Design review of a nanobody against an archaeal nucleotidyltransferase family protein

An isoleucine with its backbone open to hydrogen bonding marks this site on the target, a nucleotidyltransferase family protein from Archaea. It lies on a strand, with charged residues nearby and a largely nonpolar helix face alongside.

Target sequence: MKAVLLCAGYGTRLYPLTKDKPKHLLDVGGKPILEHLLDKVQDVDAVDGVYLVTNAKFFYSFLEWAKDYAYRNPRAKRIEILNDGTDSNDARLGALGDVLFAIKKKGVKEDLLLIAADNLFDFQLTGMKKMFDQKGKTVIALFDVKDRSLARHYGVVQVDGDGKLVHFVEKPEHPQSTLVSTGIYFLPQRDLRLLDVYVKYGYSTDKIGSFFEWLHKKEDVYCYTALERWYDIGTKEQLEEASRHYAQKQVLL

Starting nanobody: QVQLQESGGGLVQPGGSLRLSCAASGFTFRNHFMSWVRQAPGEGREWVSSISKKGDSTYYADSVKGRFTIARDNVKNTLYLLMDSLKSDDTAVYYCAKDLDYDVNGDFSGYWGQGTQVTVSS

Co-folded model of the target and the binder:
Amino acid sequence: MKAVLLCAGYGTRLYPLTKDKPKHLLDVGGKPILEHLLDKVQDVDAVDGVYLVTNAKFFYSFLEWAKDYAYRNPRAKRIEILNDGTDSNDARLGALGDVLFAIKKKGVKEDLLLIAADNLFDFQLTGMKKMFDQKGKTVIALFDVKDRSLARHYGVVQVDGDGKLVHFVEKPEHPQSTLVSTGIYFLPQRDLRLLDVYVKYGYSTDKIGSFFEWLHKKEDVYCYTALERWYDIGTKEQLEEASRHYAQKQVLL
Amino acid sequence: QVQLQESGGGLVQPGGSLRLSCAASGFTFRNHFMSWVRQAPGEGREWVSSISKKGDSTYYADSVKGRFTIARDNVKNTLYLLMDSLKSDDTAVYYCAKDLDYDVNGDFSGYWGQGTQVTVSS
Repeated sequence: MKAVLLCAGYGTRLYPLTKDKPKHLLDVGGKPILEHLLDKVQDVDAVDGVYLVTNAKFFYSFLEWAKDYAYRNPRAKRIEILNDGTDSNDARLGALGDVLFAIKKKGVKEDLLLIAADNLFDFQLTGMKKMFDQKGKTVIALFDVKDRSLARHYGVVQVDGDGKLVHFVEKPEHPQSTLVSTGIYFLPQRDLRLLDVYVKYGYSTDKIGSFFEWLHKKEDVYCYTALERWYDIGTKEQLEEASRHYAQKQVLL
Repeated sequence: QVQLQESGGGLVQPGGSLRLSCAASGFTFRNHFMSWVRQAPGEGREWVSSISKKGDSTYYADSVKGRFTIARDNVKNTLYLLMDSLKSDDTAVYYCAKDLDYDVNGDFSGYWGQGTQVTVSS
């Protein structure tokens, strides 16, 4: 299978830290956010290659980072840096647009691990991969934010007793739960064709969550509920909180 | 079919200047980011510079920053590289590339031109 890491965000809420540096290369706990994520992906044996989707503004930054990373990590999975051809936040393809770009450009015809690369998390992808293998269906990772006001910022979900997705609302004004979609997904090859169907219907490609809101009405989708910490790095406050956590975790090990 | 034709290479003294051109056809030139890549004899490929679709953003490798200028003409479908203060280390075949991507094994992908030789020799 392939992994697609979505790194094309411009990080405007983290300015000036991200004006000339992609947020995914900001340090947390002594290493780049992206490297924490790649450590998790490394443990998924089925992943034999990584497509890192970036934009034209940050292409050189990721290229220079990737040369250094490959030198420091000779056993790392192969990484290809894909430039989506955008140079401003207003010109962005959107998260789903970047997935479609990578699939088309690389002719992806296999199972996919899809990750929004601004996520930090403590759970292991191997447990989620086990569920994916058992179900043979799309699996999305969930986290319980335990606060309905926070849940408004995410895809809010409800799950049945078998872990099947039964309700998905992207950024609801009045959340019905505190379980949120985290931007980590396993997709079987057959569901990649449904991305083309989704776009053909004229739906927005800006948010990946909107695809899964549509998909679960067509196909069974299963959920992996993470019990471990998860951070969506979008603000300086979230960056600082994550940095304190990973600094403490590094000391205890 | 995508066609990229580089020109303007040659032999130049250290400290000299050259202007490379790349004529593009077979695609809507203004809809694509464009890059220059170079390859010295016996070396891997090295990214040199990229330019945005509109030409309002430019990006340079540290080895050429301040000496090289990338430009594009979306009316003439032509990409340029203005090279000043040339050094012996700039000796390479220079390629024009459409929609350049990078593999960590040093393999660039995309559509390439035939290349033009630049030789900096005293």

All structures and outcomes here are model predictions, and none comes from an experiment. Numbering runs sequentially along each chain, with no antibody scheme.

That isoleucine is target Ile81. At the start, the nanobody's CDR3 loop pairs with it and with target Ile79, while CDR1, CDR2 and the framework cover target Ala56, Tyr60, Gly85, Asp87 and their neighbours. Each step makes substitutions in the template, meaning the best nanobody so far, and is compared with it.

Step 1 combines Asp99Tyr, Tyr102Asn and Phe108Val in CDR3 and scores far below the template. The variant cannot be placed reliably. In the template, Asp99 forms a backbone hydrogen bond with target Lys105, while Tyr102 and Phe108 rest against target Leu63. Losing those rings may uncover the helix, but the substitutions cannot be judged separately.

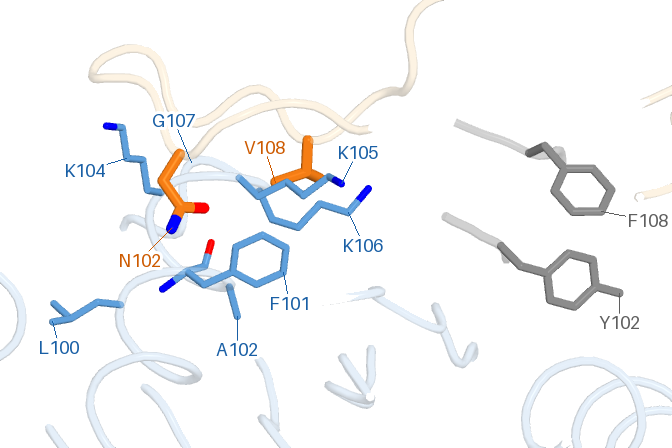
Tyr102Asn and Phe108Val are laid onto the template's pose, with old side chains gray, new ones orange and target residues, including Lys104, Lys105 and Lys106, blue. In every panel, a dashed line is a polar contact in that particular model; only those that persist from model to model count as bonds in the text.

Step 2, Asp99Ser alone, is predicted to be harmful. The hydrogen bond to target Lys105 disappears, serine finds no lasting partner, and framework Ala61 leaves target Tyr60. Aspartate may help position the loop near this positive patch.

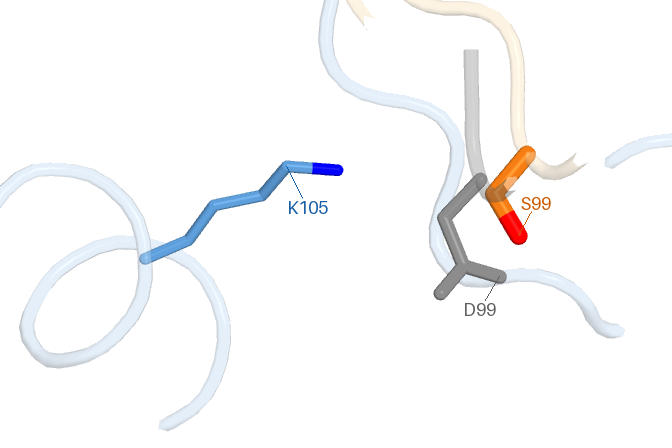
Asp99Ser is shown with target Lys105.

With Asn105Tyr in CDR3, step 3, the modelled interaction gets weaker. Asparagine only grazes target Arg78, whereas tyrosine lies against it and hydrogen bonds to the backbone of target Ala76. These added contacts do not explain the decline.

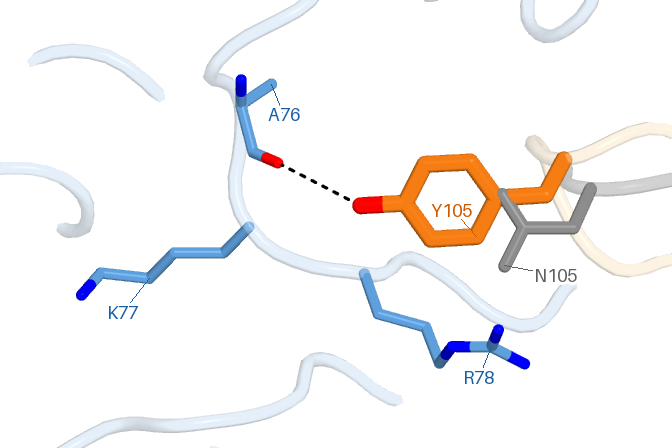
Asn105Tyr appears beside target Ala76, Lys77 and Arg78.

Step 4, Phe33Leu in CDR1, scores above the template and is carried forward. Leucine keeps the contact with target Gly85 and trades target Asn83 for Ala56. A smaller, flexible hydrophobic side chain may settle against these loops more easily than a flat ring.

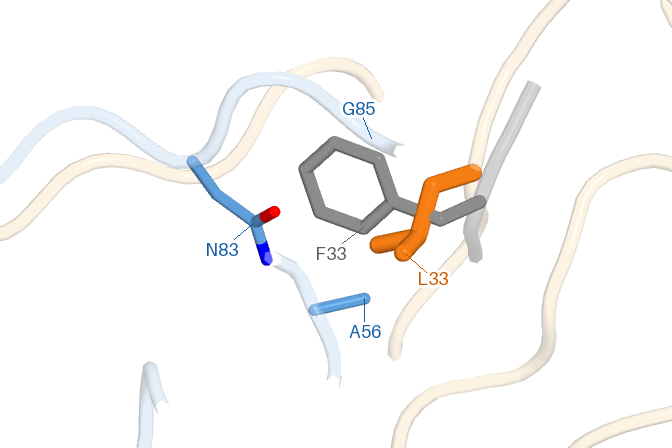
Phe33Leu is shown with target Ala56, Asn83 and Gly85.

Step 5 joins Ser52Asn in CDR2 with Asp99Gln and Tyr102Glu, and is predicted to be very harmful. No dependable pose emerges. The original residues hydrogen bond to target Asp87, Lys105 and Ile81, respectively. Charged glutamate seems a poor replacement for a ring lying on target Leu63 and Ala66, though any of the substitutions could contribute.

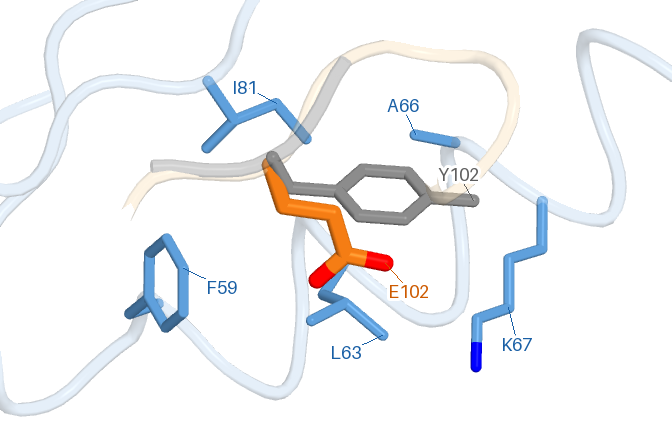
Tyr102Glu is overlaid on the template's pose near target Leu63, Ala66 and Ile81.

In step 6, Val104Ile in CDR3 makes the modelled interaction stronger and joins the template. The residue retains its backbone pairing with target Ile79 and its contact with Ala66, and now reaches target Tyr69 and Ala70. The extra carbon probably fills space between strand and helix. Elsewhere, framework Trp47 gains target Leu63, and binder Tyr102 loses target Lys67.

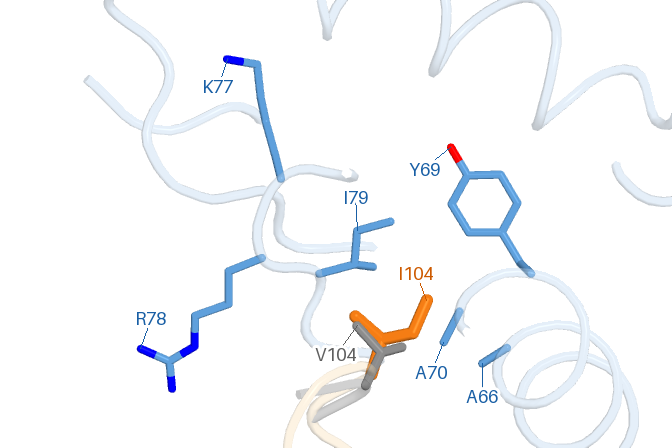
Val104Ile sits among target Ala66, Tyr69, Ala70 and Ile79.

Step 7, Asp101Ser in CDR3, is predicted to be helpful and is kept. Aspartate forms salt bridges with target Lys105 and Lys106. Serine gives these up, stays against target Leu82 and hydrogen bonds to target Glu80. A small neutral group may suit this mix of charges better, since exposed salt bridges often repay little of the cost of shedding water.

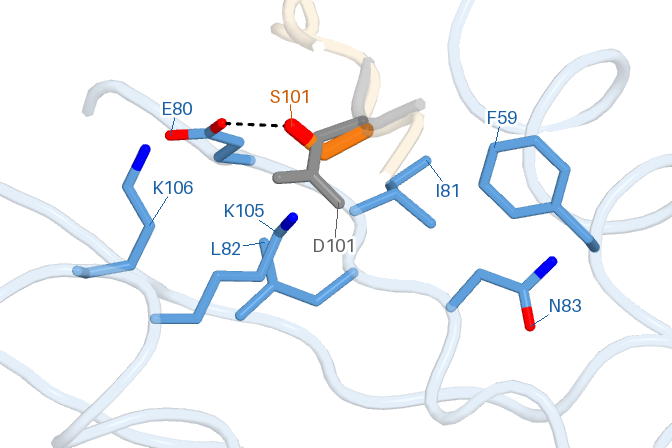
Asp101Ser is shown with target Glu80, Leu82, Lys105 and Lys106.

Leu100His, step 8, scores far below the template. This CDR3 leucine only brushes target Phe59 and Asn83, yet the histidine variant has no reliable placement. Such light contact does not account for the loss, so the nonpolar side chain may instead support the loop's shape.

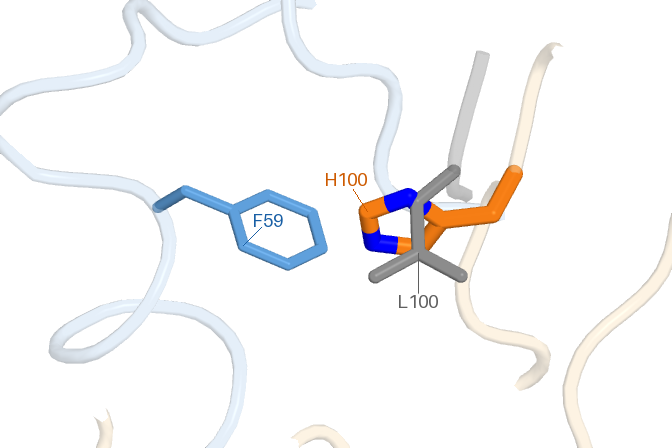
Leu100His appears beside target Phe59.

Step 9 brings Asp99Arg, Asp103Asn and Ser109Tyr into CDR3, and the modelled interaction gets much weaker. The pose is uncertain. Arginine could bring positive charge near target Lys105, asparagine cannot keep the salt bridge to target Arg78, and tyrosine adds bulk where serine skims target Glu80. Their separate effects are unknown.

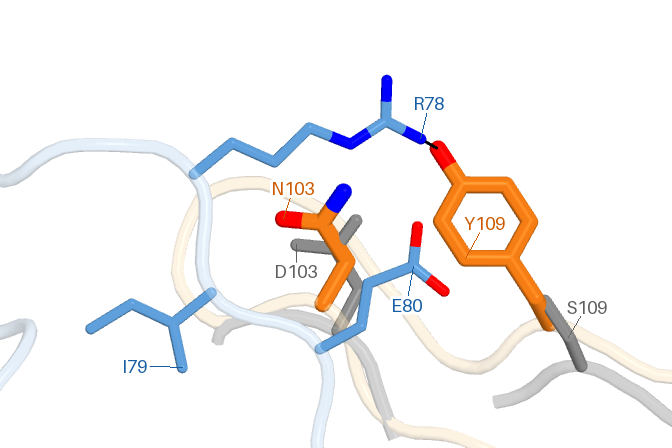
Asp103Asn and Ser109Tyr are shown with target Arg78, Ile79 and Glu80.

Step 10, Tyr59Gly in CDR2, is predicted to be very harmful. Tyrosine covers target Ala56 and Lys57, while glycine hardly reaches Ala56. Binder Leu33 also loses target Ala56, and framework Asp62 loses its backbone hydrogen bond with target Tyr60. New contacts with target Asn83, Gly85 and Thr86 apparently cannot make up for the missing ring.

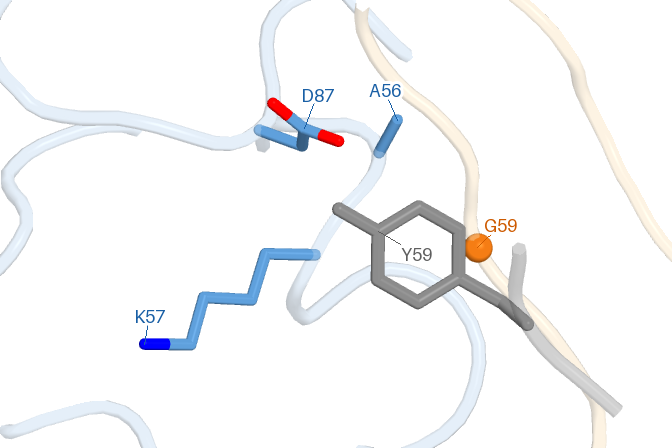
Tyr59Gly is shown with target Ala56, Lys57 and Asp87.

Step 11, the reversal Ile104Val, scores below the template. Valine keeps the backbone pairing but no longer reaches target Tyr69, and binder Trp47 leaves target Leu63. This mirrors step 6 and supports the idea that isoleucine's extra reach matters.

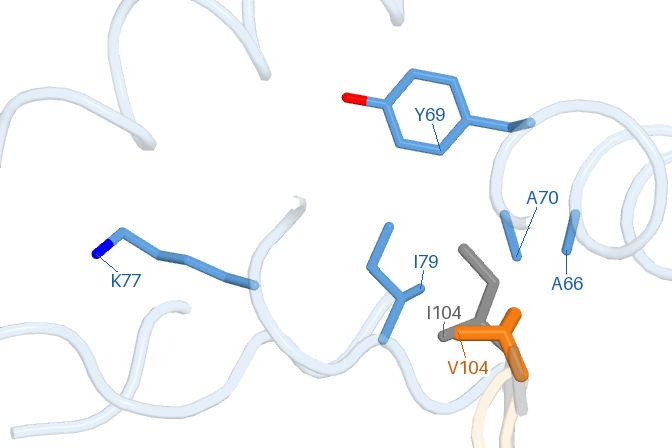
Ile104Val sits among target Ala66, Tyr69, Ala70 and Ile79.

With Leu33Ile in step 12, the modelled interaction gets much weaker. Both isomers touch target Ala56 and Gly85, but binder Ser57 loses its hydrogen bond to target Asp87. Branching closer to the backbone may disturb neighbouring CDR2, although the contacts hardly explain so large a drop.

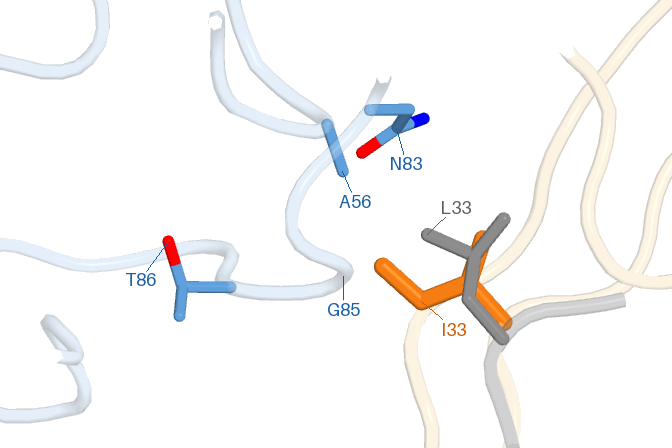
Leu33Ile appears with target Ala56, Asn83, Gly85 and Thr86.

Step 13, Leu100Ile, scores about level with the template, which keeps leucine. Isoleucine makes fuller contact with target Phe59, and binder Ser109 gains a hydrogen bond to target Glu80, without a clear benefit. Set beside histidine, this suggests that aliphatic character matters more here than exact shape.

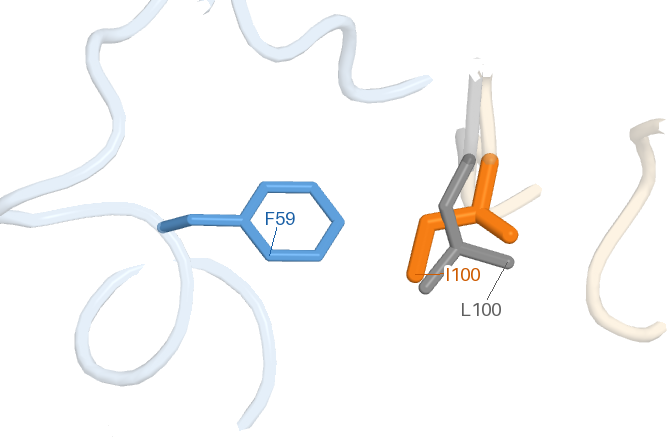
Leu100Ile is shown beside target Phe59.

Tyr102Trp, step 14, is predicted to be very harmful. Tryptophan preserves tyrosine's contacts with target Leu63, Ala66 and Ile81 and adds Lys67. However, binder Trp47, Asp62 and Ile104 lose their packing against target Leu63, Tyr60 and Ala66, respectively. The larger ring seems to fit at its neighbours' expense.

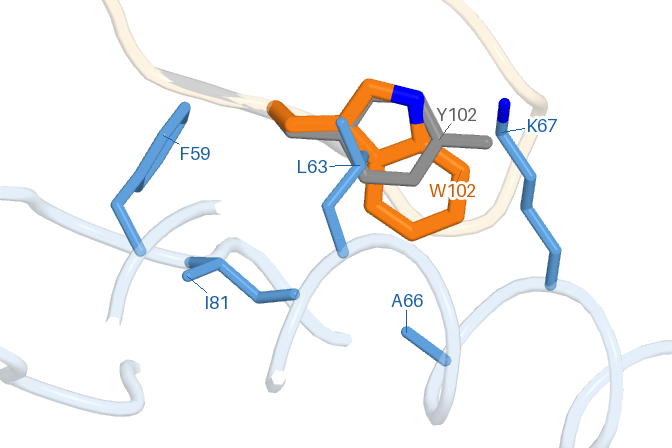
Tyr102Trp is shown with target Leu63, Ala66, Lys67 and Ile81.

Step 15, Ile104Tyr, scores far below the template. The backbone still pairs with target Ile79, but the side chain abandons target Ala66, Tyr69 and Ala70 for Arg78. Binder Asp103 also loses its salt bridge to that arginine. Tyrosine is probably too large for the space isoleucine fills.

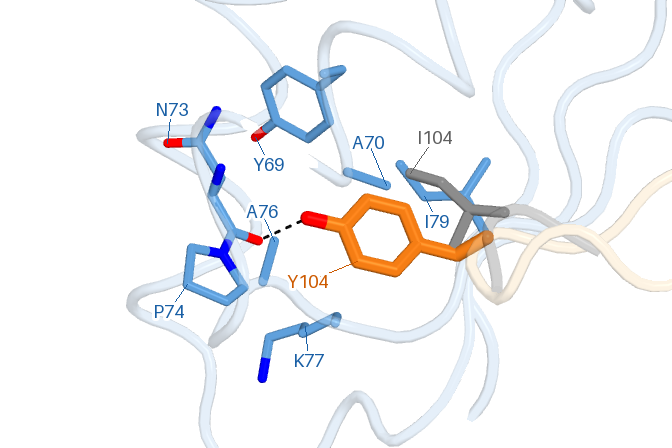
Ile104Tyr appears with target Tyr69, Ala70, Lys77 and Ile79.

In step 16, Ser101Lys leaves the modelled interaction much weaker. Serine contacts target Glu80 and Leu82, whereas the lysine variant has no trustworthy pose. Although lysine might pair with the glutamate, its length and the nearby target Lys105 and Lys106 plausibly count against it.

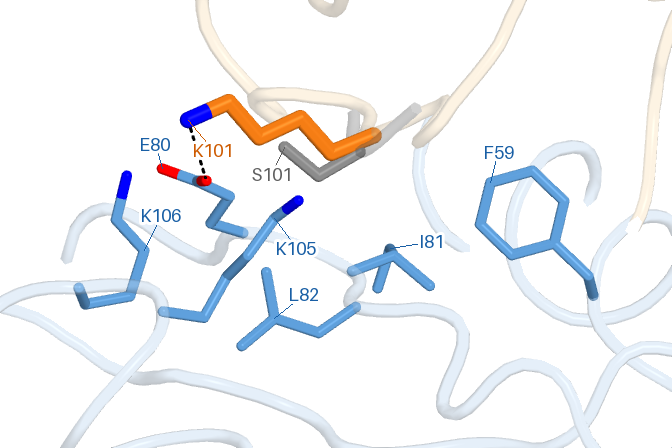
Ser101Lys is shown with target Glu80, Leu82, Lys105 and Lys106.

Step 17 combines His32Asn in CDR1 with Asp103Leu and Asn105Gln in CDR3, scores above the template and replaces it. Position 32 has no lasting target contact before or after. Leucine gives up the salt bridge but still lies against target Arg78. Glutamine, where asparagine had no steady partner, touches that arginine and hydrogen bonds to the backbone of target Lys77 and Ile79. Binder Ile104 also gains target Ile81. A closer fit along the strand may explain the gain, but no substitution can be credited alone.

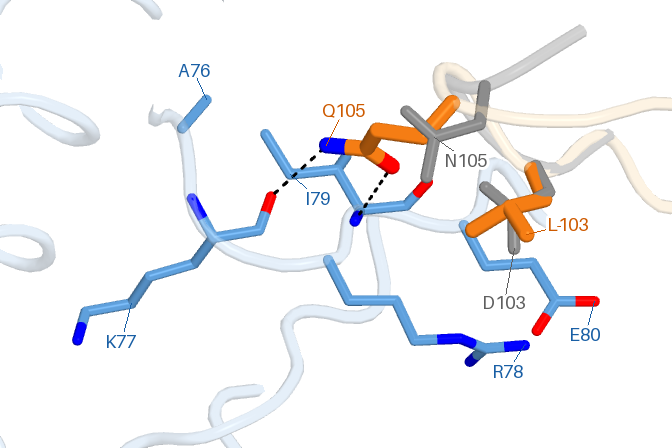
Asn105Gln and Asp103Leu are shown with target Lys77, Arg78 and Ile79.

The best design is the one from step 17, carrying His32Asn, Phe33Leu, Asp101Ser, Asp103Leu, Val104Ile and Asn105Gln. It scores far above the start, and its interface is predicted with confidence.

Final nanobody: QVQLQESGGGLVQPGGSLRLSCAASGFTFRNNLMSWVRQAPGEGREWVSSISKKGDSTYYADSVKGRFTIARDNVKNTLYLLMDSLKSDDTAVYYCAKDLSYLIQGDFSGYWGQGTQVTVSS

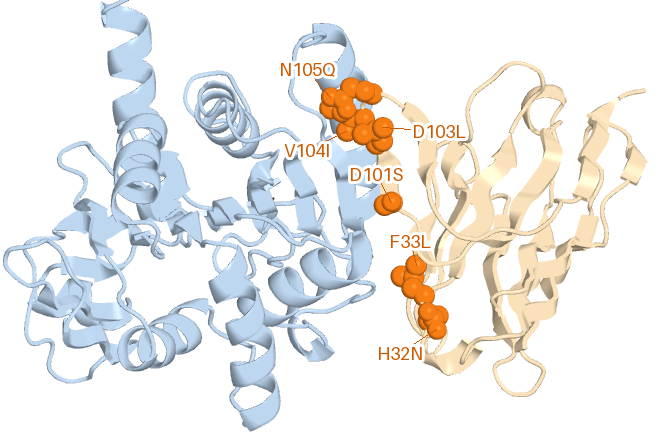
The whole final complex shows the target in pale blue and the binder in pale orange, with side chains that differ from the start as orange spheres.

The predictions favor a CDR3 whose positions 102 and 104 pair with the backbone of target Ile81 and Ile79 while their side chains cover the adjacent helix. Among the residues tried, tyrosine does best at 102 and isoleucine at 104. Around them, the binder fares best with aspartate at 99, leucine or isoleucine at 100, and small, neutral serine at 101. Leu103 and Gln105 are supported only as a set with Asn32. Outside CDR3, the predictions favor binder Leu33 and Tyr59 against target Ala56. Binder Trp47 on the helix and Ser52 and Ser57 at target Asp87 also contribute contacts, though none is tested alone.

The predictions argue against oversized rings at binder positions 102 and 104, charge at 101, histidine at 100, isoleucine at 33, glycine at 59 and tyrosine at 105. They also give no reason to chase an added contact when it unseats the packing around it.